# Mutating a helical minibinder against a GIY-YIG nuclease family protein

The binder covered a helix and the adjoining loop of a GIY-YIG nuclease family protein from Oscillospiraceae. This patch offered nonpolar phenylalanine, methionine and proline side chains among polar residues and accessible backbone groups.

Target: MARTEHQKELLAAYRERPITGAVCAVTDTVSGRTLLLASPNPAGQRNRFQFAVSTDMPLHPAMAADWRAHGGAAFTFTQLETLEKKPDQTDRQFQEELELLRDIWRERLAAEGKEFYR

Starting 69-residue minibinder: MSDSELFDYFLAFISRGLREGEISVRQAIRNVEKFIRYLENQEREDPEEAEEVIRLLRVLLAILKALAN

Backbone model:
Amino acid sequence: MARTEHQKELLAAYRERPITGAVCAVTDTVSGRTLLLASPNPAGQRNRFQFAVSTDMPLHPAMAADWRAHGGAAFTFTQLETLEKKPDQTDRQFQEELELLRDIWRERLAAEGKEFYR
Amino acid sequence: MSDSELFDYFLAFISRGLREGEISVRQAIRNVEKFIRYLENQEREDPEEAEEVIRLLRVLLAILKALAN
Repeated sequence: MARTEHQKELLAAYRERPITGAVCAVTDTVSGRTLLLASPNPAGQRNRFQFAVSTDMPLHPAMAADWRAHGGAAFTFTQLETLEKKPDQTDRQFQEELELLRDIWRERLAAEGKEFYR
Repeated sequence: MSDSELFDYFLAFISRGLREGEISVRQAIRNVEKFIRYLENQEREDPEEAEEVIRLLRVLLAILKALAN
């Protein structure tokens, strides 16, 4: 073995730099309705949003009516809160934590009178 | 998402929209043209994959234009 088990573990830990997910909100600025997303890859989710706007393709079917009425340019993409993946979490566990965080945000925003596409 | 995955996602949107009468053939043509421009106007991580997707989009565009006549 060219390297010790300790050296291999250090290299693996370095290569597996922390992954940051987010609860994202896509909001129709005309209606105020919001789609909340528990995203383990917020940059990728933002790219999907930008693709949807660029191609005039509603990001989600529930948005289709508002998208047709107001246009994709009326929608915004924001990150409400980031969450760092722990080294000992599986992808599944991380997704579950992001979904819990999204549910907390949904309750908070609903109490403020926000409506959601779901 | 890879450009191939974006194509699959896009094709599902176009197919459903046309089947359900949610978009017209003319709107689908505009959507396809916009996707081609999206790929051409940005540097792609896998240019060979992007070129293949553009070829598929041009075939789709030709089919849609024939349907519009």

On binder helix 1, Leu6, Tyr9 and Phe10 gathered around target Phe51, joined by Phe35 and Tyr38 from helix 2. All structures and outcomes came from comparing computed models, with nothing measured. Each variant was built on the template, meaning the best design so far, and its mutations were dropped unless I say otherwise.

## Phe13Leu

Phe13, on binder helix 1, rested against target Met57 and Pro58. With leucine there, the predicted outcome for binding was a decline. The binder could not be placed reliably, perhaps because the smaller side chain covered the loop less well.

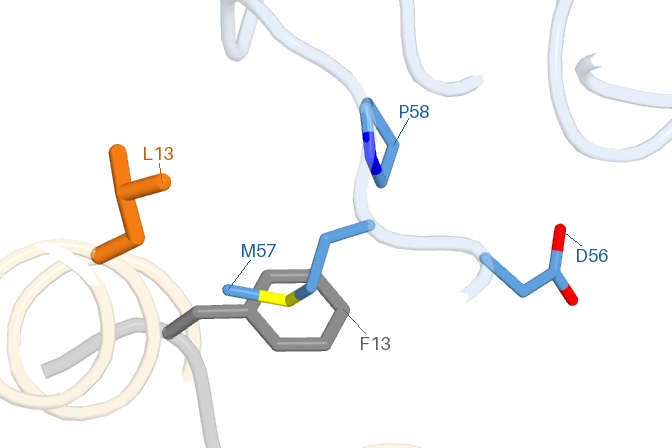
Phe13Leu, with the old side chain gray, the new one orange, and target Asp56, Met57 and Pro58 blue. Each close-up shows one of several predicted models, with close polar atoms joined by dashes; the text goes by what most predictions agree on, which may be fewer bonds.

## Leu6Tyr/Phe13Asn/Lys34Thr

Binder Leu6 had touched target Phe51, Phe13 target Met57 and Pro58, and Lys34 target Thr55. All told, this variant was predicted to bind more weakly. Its position was uncertain, and no single mutation could be blamed.

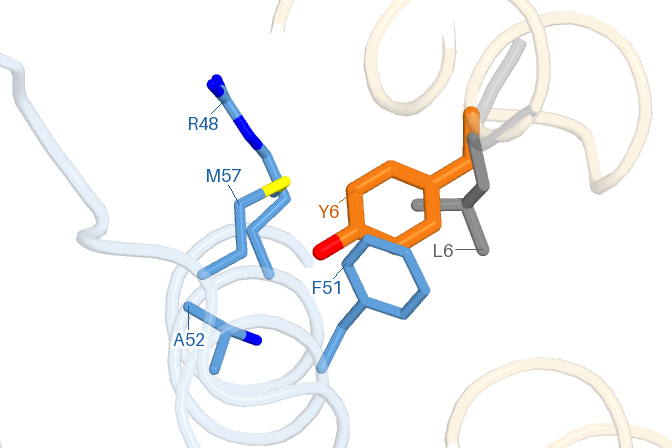
Leu6Tyr laid onto the template's pose, near target Arg48, Phe51 and Met57.

## Phe35Val

Binder Phe35 lay against target Phe51 and Thr55. Introduced here, valine was a large setback for predicted binding. No dependable arrangement emerged. A short, branched side chain probably could not fill the ring's space, and valine also suits helices poorly.

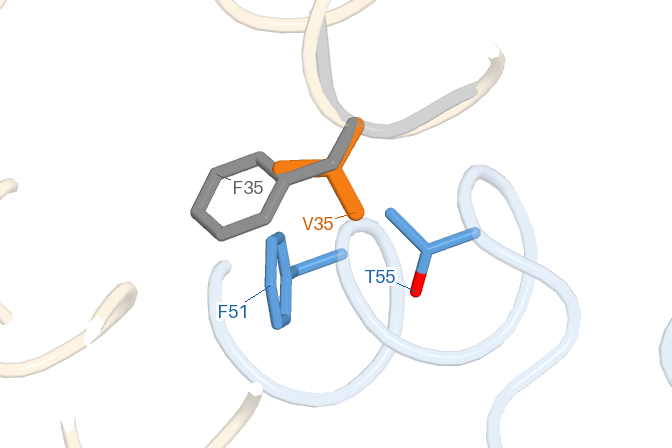
Phe35Val laid onto the template's pose, beside target Phe51 and Thr55.

## Gln27Tyr/Lys34His/Tyr38Thr

Along binder helix 2, Gln27 grazed target Asp56, Lys34 met target Thr55, and Tyr38 covered target Phe51 and Ser54. The variant was predicted to be a much poorer binder than the template. Its contacts were unresolved, though losing the Tyr38 ring was one plausible cost.

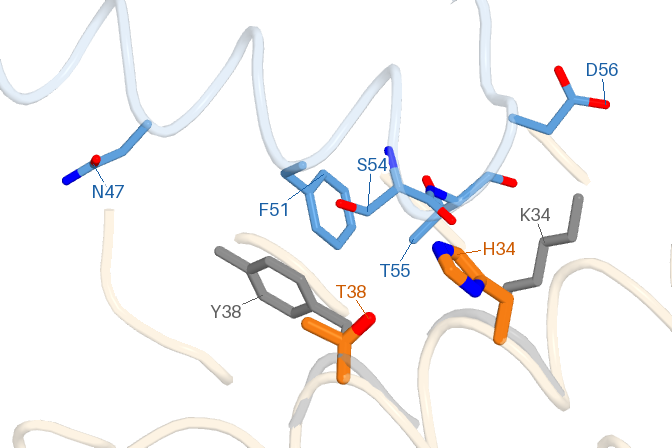
Lys34His and Tyr38Thr laid onto the template's pose, near target Phe51, Ser54 and Thr55.

## Gln27Met

Binder Gln27 made only glancing contact with target Asp56. Benchmarked against the template, the methionine variant ranked lower for predicted binding. It had no trustworthy placement, and so marginal a contact did not explain the loss.

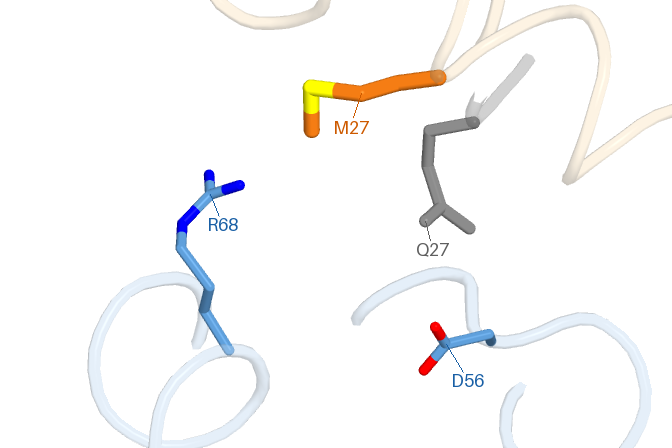
Gln27Met with target Asp56 and Arg68.

## Met1Gln/Asn31His/Tyr38Ile

Binder Met1 touched target Arg48, Asn31 hydrogen-bonded to the target backbone at Thr55 and Asp56, and Tyr38 met target Phe51 and Ser54. Changing all three brought a steep decline in predicted binding. The docking was uncertain; disturbed hydrogen bonds and a missing ring could both have contributed.

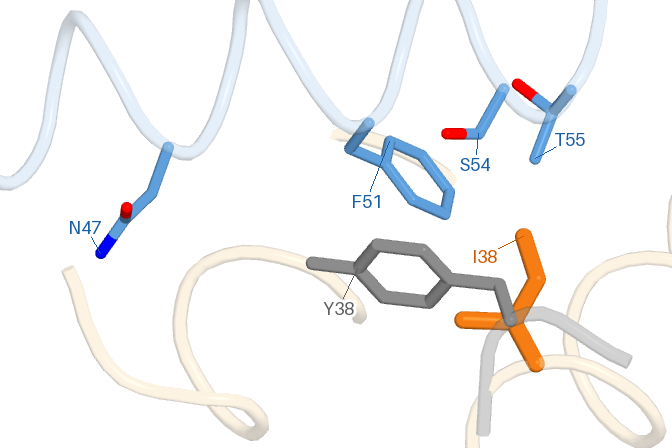
Tyr38Ile with target Asn47, Phe51, Ser54 and Thr55.

## Met1Leu/Phe10Tyr/Tyr38Phe

Binder Met1 leaned on target Arg48, while Phe10 and Tyr38 both contacted target Phe51. Overall, the variant was expected to bind far more weakly. The model settled on no clear complex. These mutations were conservative, but adding or removing a hydroxyl can matter where rings fit closely.

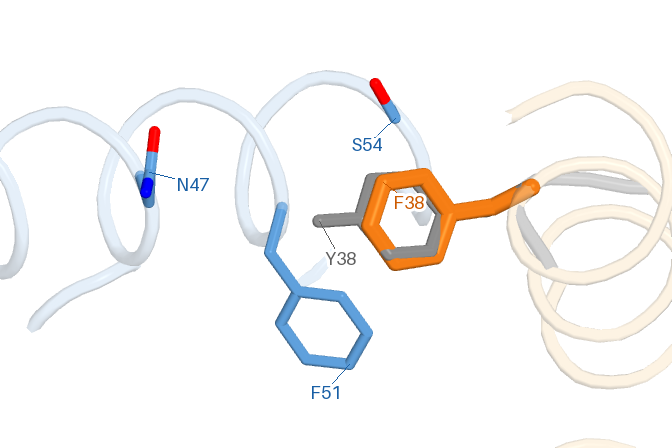
Tyr38Phe laid onto the template's pose, near target Asn47, Phe51 and Ser54.

## Gln27Val/Phe35Gln/Tyr38Phe

Binder Gln27 brushed target Asp56, and Phe35 and Tyr38 sat against target Phe51. Together, the mutations were a major setback for modelled binding. Placement was again unreliable. Putting a polar amide into the aromatic cluster was a plausible cause, though it was not tested alone.

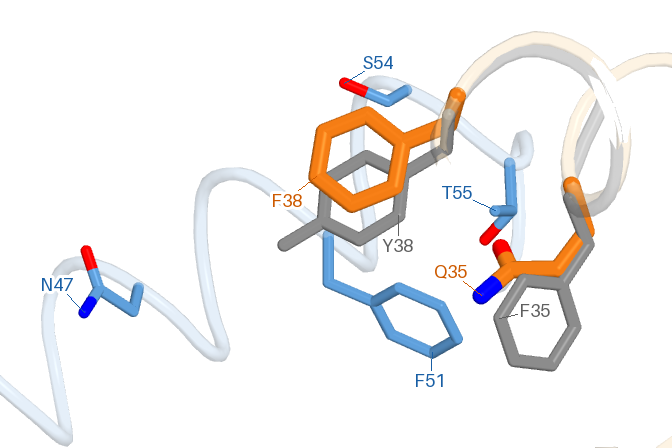
Tyr38Phe and Phe35Gln laid onto the template's pose, near target Phe51, Ser54 and Thr55.

## Phe13His

Binder Phe13 offered target Met57 and Pro58 a purely nonpolar ring. With histidine, the prediction was a far better binder, and this variant became the template.

His13 kept contact with target Met57 and hydrogen-bonded to the backbone of target Asp56. The binder shifted, and its Leu6 replaced Met1 against target Arg48. Binder Tyr9 left target Phe51, gained target Pro61, and moved its hydrogen bond from the target backbone at Leu59 to Pro58. Histidine probably suited this loop by combining a flat ring with hydrogen-bonding nitrogens, neither of which leucine had offered.

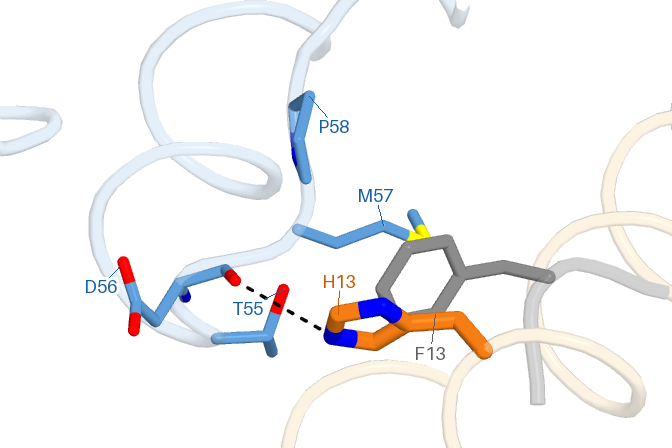
Phe13His with target Thr55, Asp56, Met57 and Pro58.

## Leu6Tyr/Tyr9Trp/Gln42Arg

Binder Leu6 now touched target Arg48 and Phe51, Tyr9 lay along target Met57, Pro58 and Pro61, and Gln42 hydrogen-bonded to target Asn47. Against the new template, the variant ranked far lower for predicted binding. It lacked a reliable position, possibly because two enlarged side chains crowded the face of helix 1.

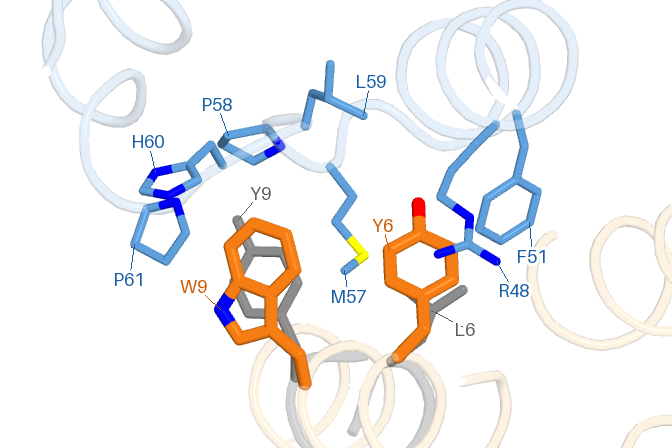
Tyr9Trp and Leu6Tyr with target Arg48, Phe51 and Met57 through Pro61.

## Phe35Trp

Binder Phe35, which contacted target Phe51, became tryptophan. The computed result was a sharp decline in binding, with no convincing placement. Since valine had also fared badly on the earlier template, this site seemed to need something near phenylalanine's size and shape.

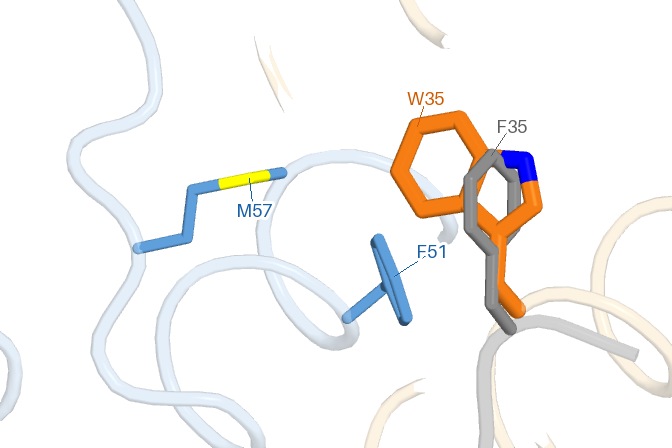
Phe35Trp with target Phe51 and Met57.

## Ser4Arg/Arg58Tyr/Leu67Ala

Ser4 on binder helix 1, and Arg58 and Leu67 on helix 3, had no consistent contact with the target. Altogether, the variant was predicted to bind more strongly, and all three mutations joined His13 in the template. The new residues made no lasting target contact either, so the contacts did not explain the gain. An indirect effect on the binder's fold was possible.

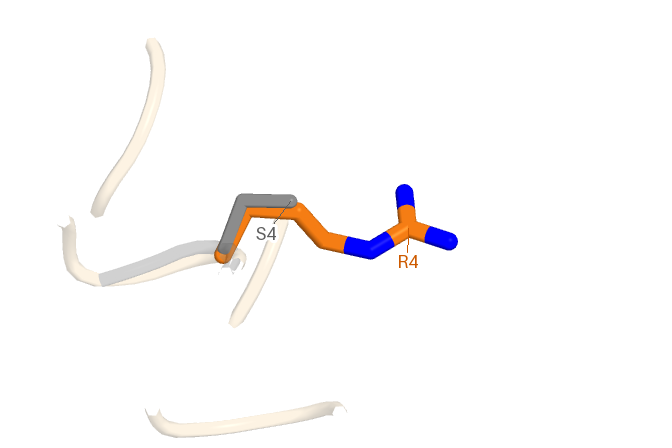
Ser4Arg, with no target residue near enough to draw.

## Tyr38Gln

Binder Tyr38 now spanned target Asn47, Arg48 and Phe51. Glutamine at this position was a large setback for predicted binding.

Gln38 reached only target Phe51. Binder Leu6 lost that residue, while Lys34 moved onto it from target Ser54. Target Arg48 gained a salt bridge with binder Asp3 and a hydrogen bond to the Met1 backbone, but these apparently could not replace the broad coverage of the tyrosine ring.

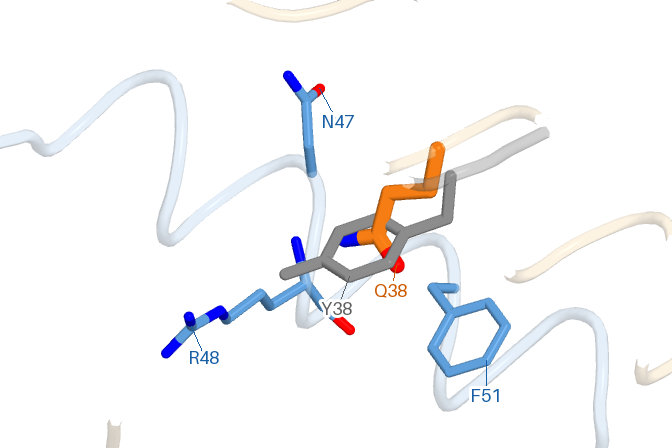
Tyr38Gln with target Asn47, Arg48 and Phe51.

## Asn31Gln/Tyr38Val/Glu43Trp

Binder Asn31 touched target Thr55, Tyr38 covered the target helix, and the loop residue Glu43 had no steady partner. The model made this a much poorer binder than the template.

Gln31 kept target Thr55, Val38 held only target Phe51, and Trp43 reached target Asn41. The binder shifted, its Lys34 lost target Thr55, and the His13 hydrogen bond moved from target Asp56 to Thr55. Reduced coverage at position 38 may have contributed, as with glutamine.

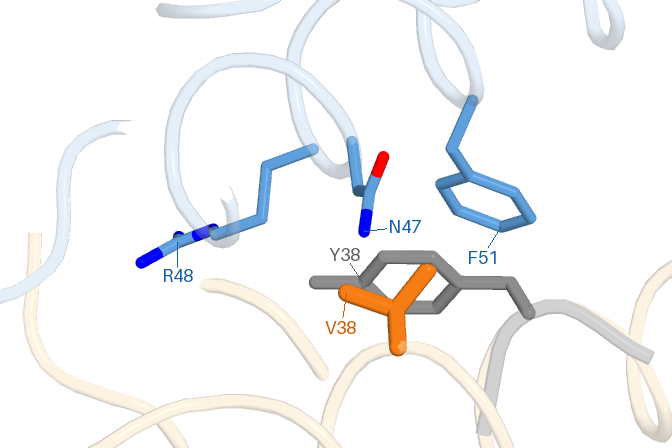
Tyr38Val with target Asn47, Arg48 and Phe51.

## Leu6Tyr/Lys34Asn/Gln42Asn

Binder Leu6 met target Arg48 and Phe51, and Gln42 skimmed target Gly44 and Asn47. Binder Lys34 lay along target Ser54 and Thr55, hydrogen-bonding to the Ser54 backbone. Compared with the template, the variant ranked far lower for modelled binding.

Tyr6 added target Met57 and Asn42 hydrogen-bonded to target Asn47, but Asn34 touched only target Phe51, and binder Tyr9 lost its bond to target Pro58. The lost bonds to the target backbone may have outweighed the gains.

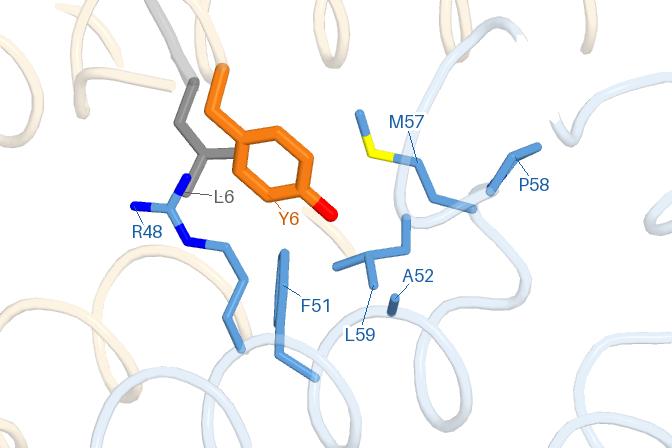
Leu6Tyr with target Arg48, Phe51, Met57 and their neighbors.

## Asn31Gln/Ala66Glu/Ala67Leu

Binder Asn31 rested on target Thr55, while Ala66 and Ala67 on helix 3 made no regular target contact. These mutations, which included restoring Leu67, produced a large predicted decline in binding.

Gln31 hydrogen-bonded to the backbone of target Asp56, and the binder moved. Its Tyr9 gave up target Pro58 and Pro61 for Arg48 and Phe51, and its Met1 replaced Leu6 at target Arg48. This partly resembled the starting arrangement. The longer glutamine may have driven the shift, but it was not isolated.

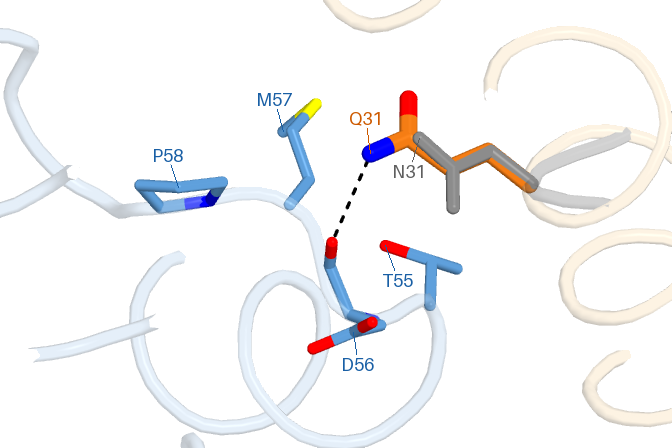
Asn31Gln near target Thr55 through Pro58, with the old binder laid onto the new pose.

## Tyr9Asp/Tyr38His/Glu43Tyr

Binder Tyr9 contacted target Met57 and Pro61 and bonded to the Pro58 backbone. Binder Tyr38 covered the target helix, and Glu43 had no steady partner. In sum, the variant was predicted to bind far more weakly.

His38 retained tyrosine's partners and Tyr43 grazed target Arg48, but Asp9 scarcely reached target Met57. New links from binder Asp3 to target Arg48 and binder Glu45 to target Tyr14 did not compensate. Losing the Tyr9 hold on the loop seemed the likeliest cause.

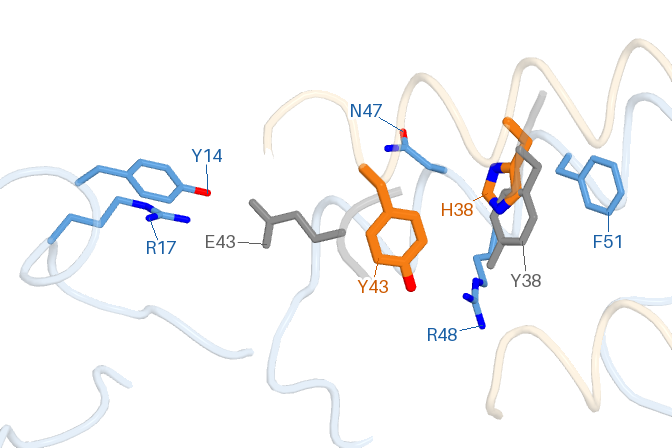
Tyr38His and Glu43Tyr with target Tyr14, Arg17, Asn47, Arg48 and Phe51.

## What this target wants from a binder

The best design carried Ser4Arg/Phe13His/Arg58Tyr/Leu67Ala and ranked far above the start for predicted binding, with a confidently modelled interface.

Final sequence: MSDRELFDYFLAHISRGLREGEISVRQAIRNVEKFIRYLENQEREDPEEAEEVIRLLYVLLAILKAAAN

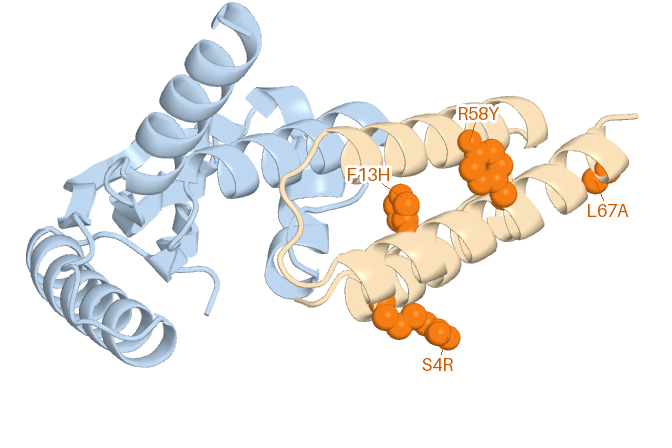
The final complex, with the target pale blue, the binder pale orange, and side chains that differ from the start as orange spheres.

The predictions favored a nonpolar cluster around target Phe51, made of binder Leu6, Phe10, Phe35 and Tyr38. Single mutations supported phenylalanine at 35 and a broad ring at 38; positions 6 and 10 were only changed alongside others.

They also favored side chains that both lay against the target and hydrogen-bonded to its backbone: binder His13 to target Asp56, Tyr9 to target Pro58, and Lys34 to target Ser54. His13 had the clearest support. Nearby, a compact Asn31 sat against target Thr55.

The changes to avoid, by these predictions, were resizing Phe35, removing the ring at 13 or 38, and trading those backbone bonds for new contacts around the rim of the site.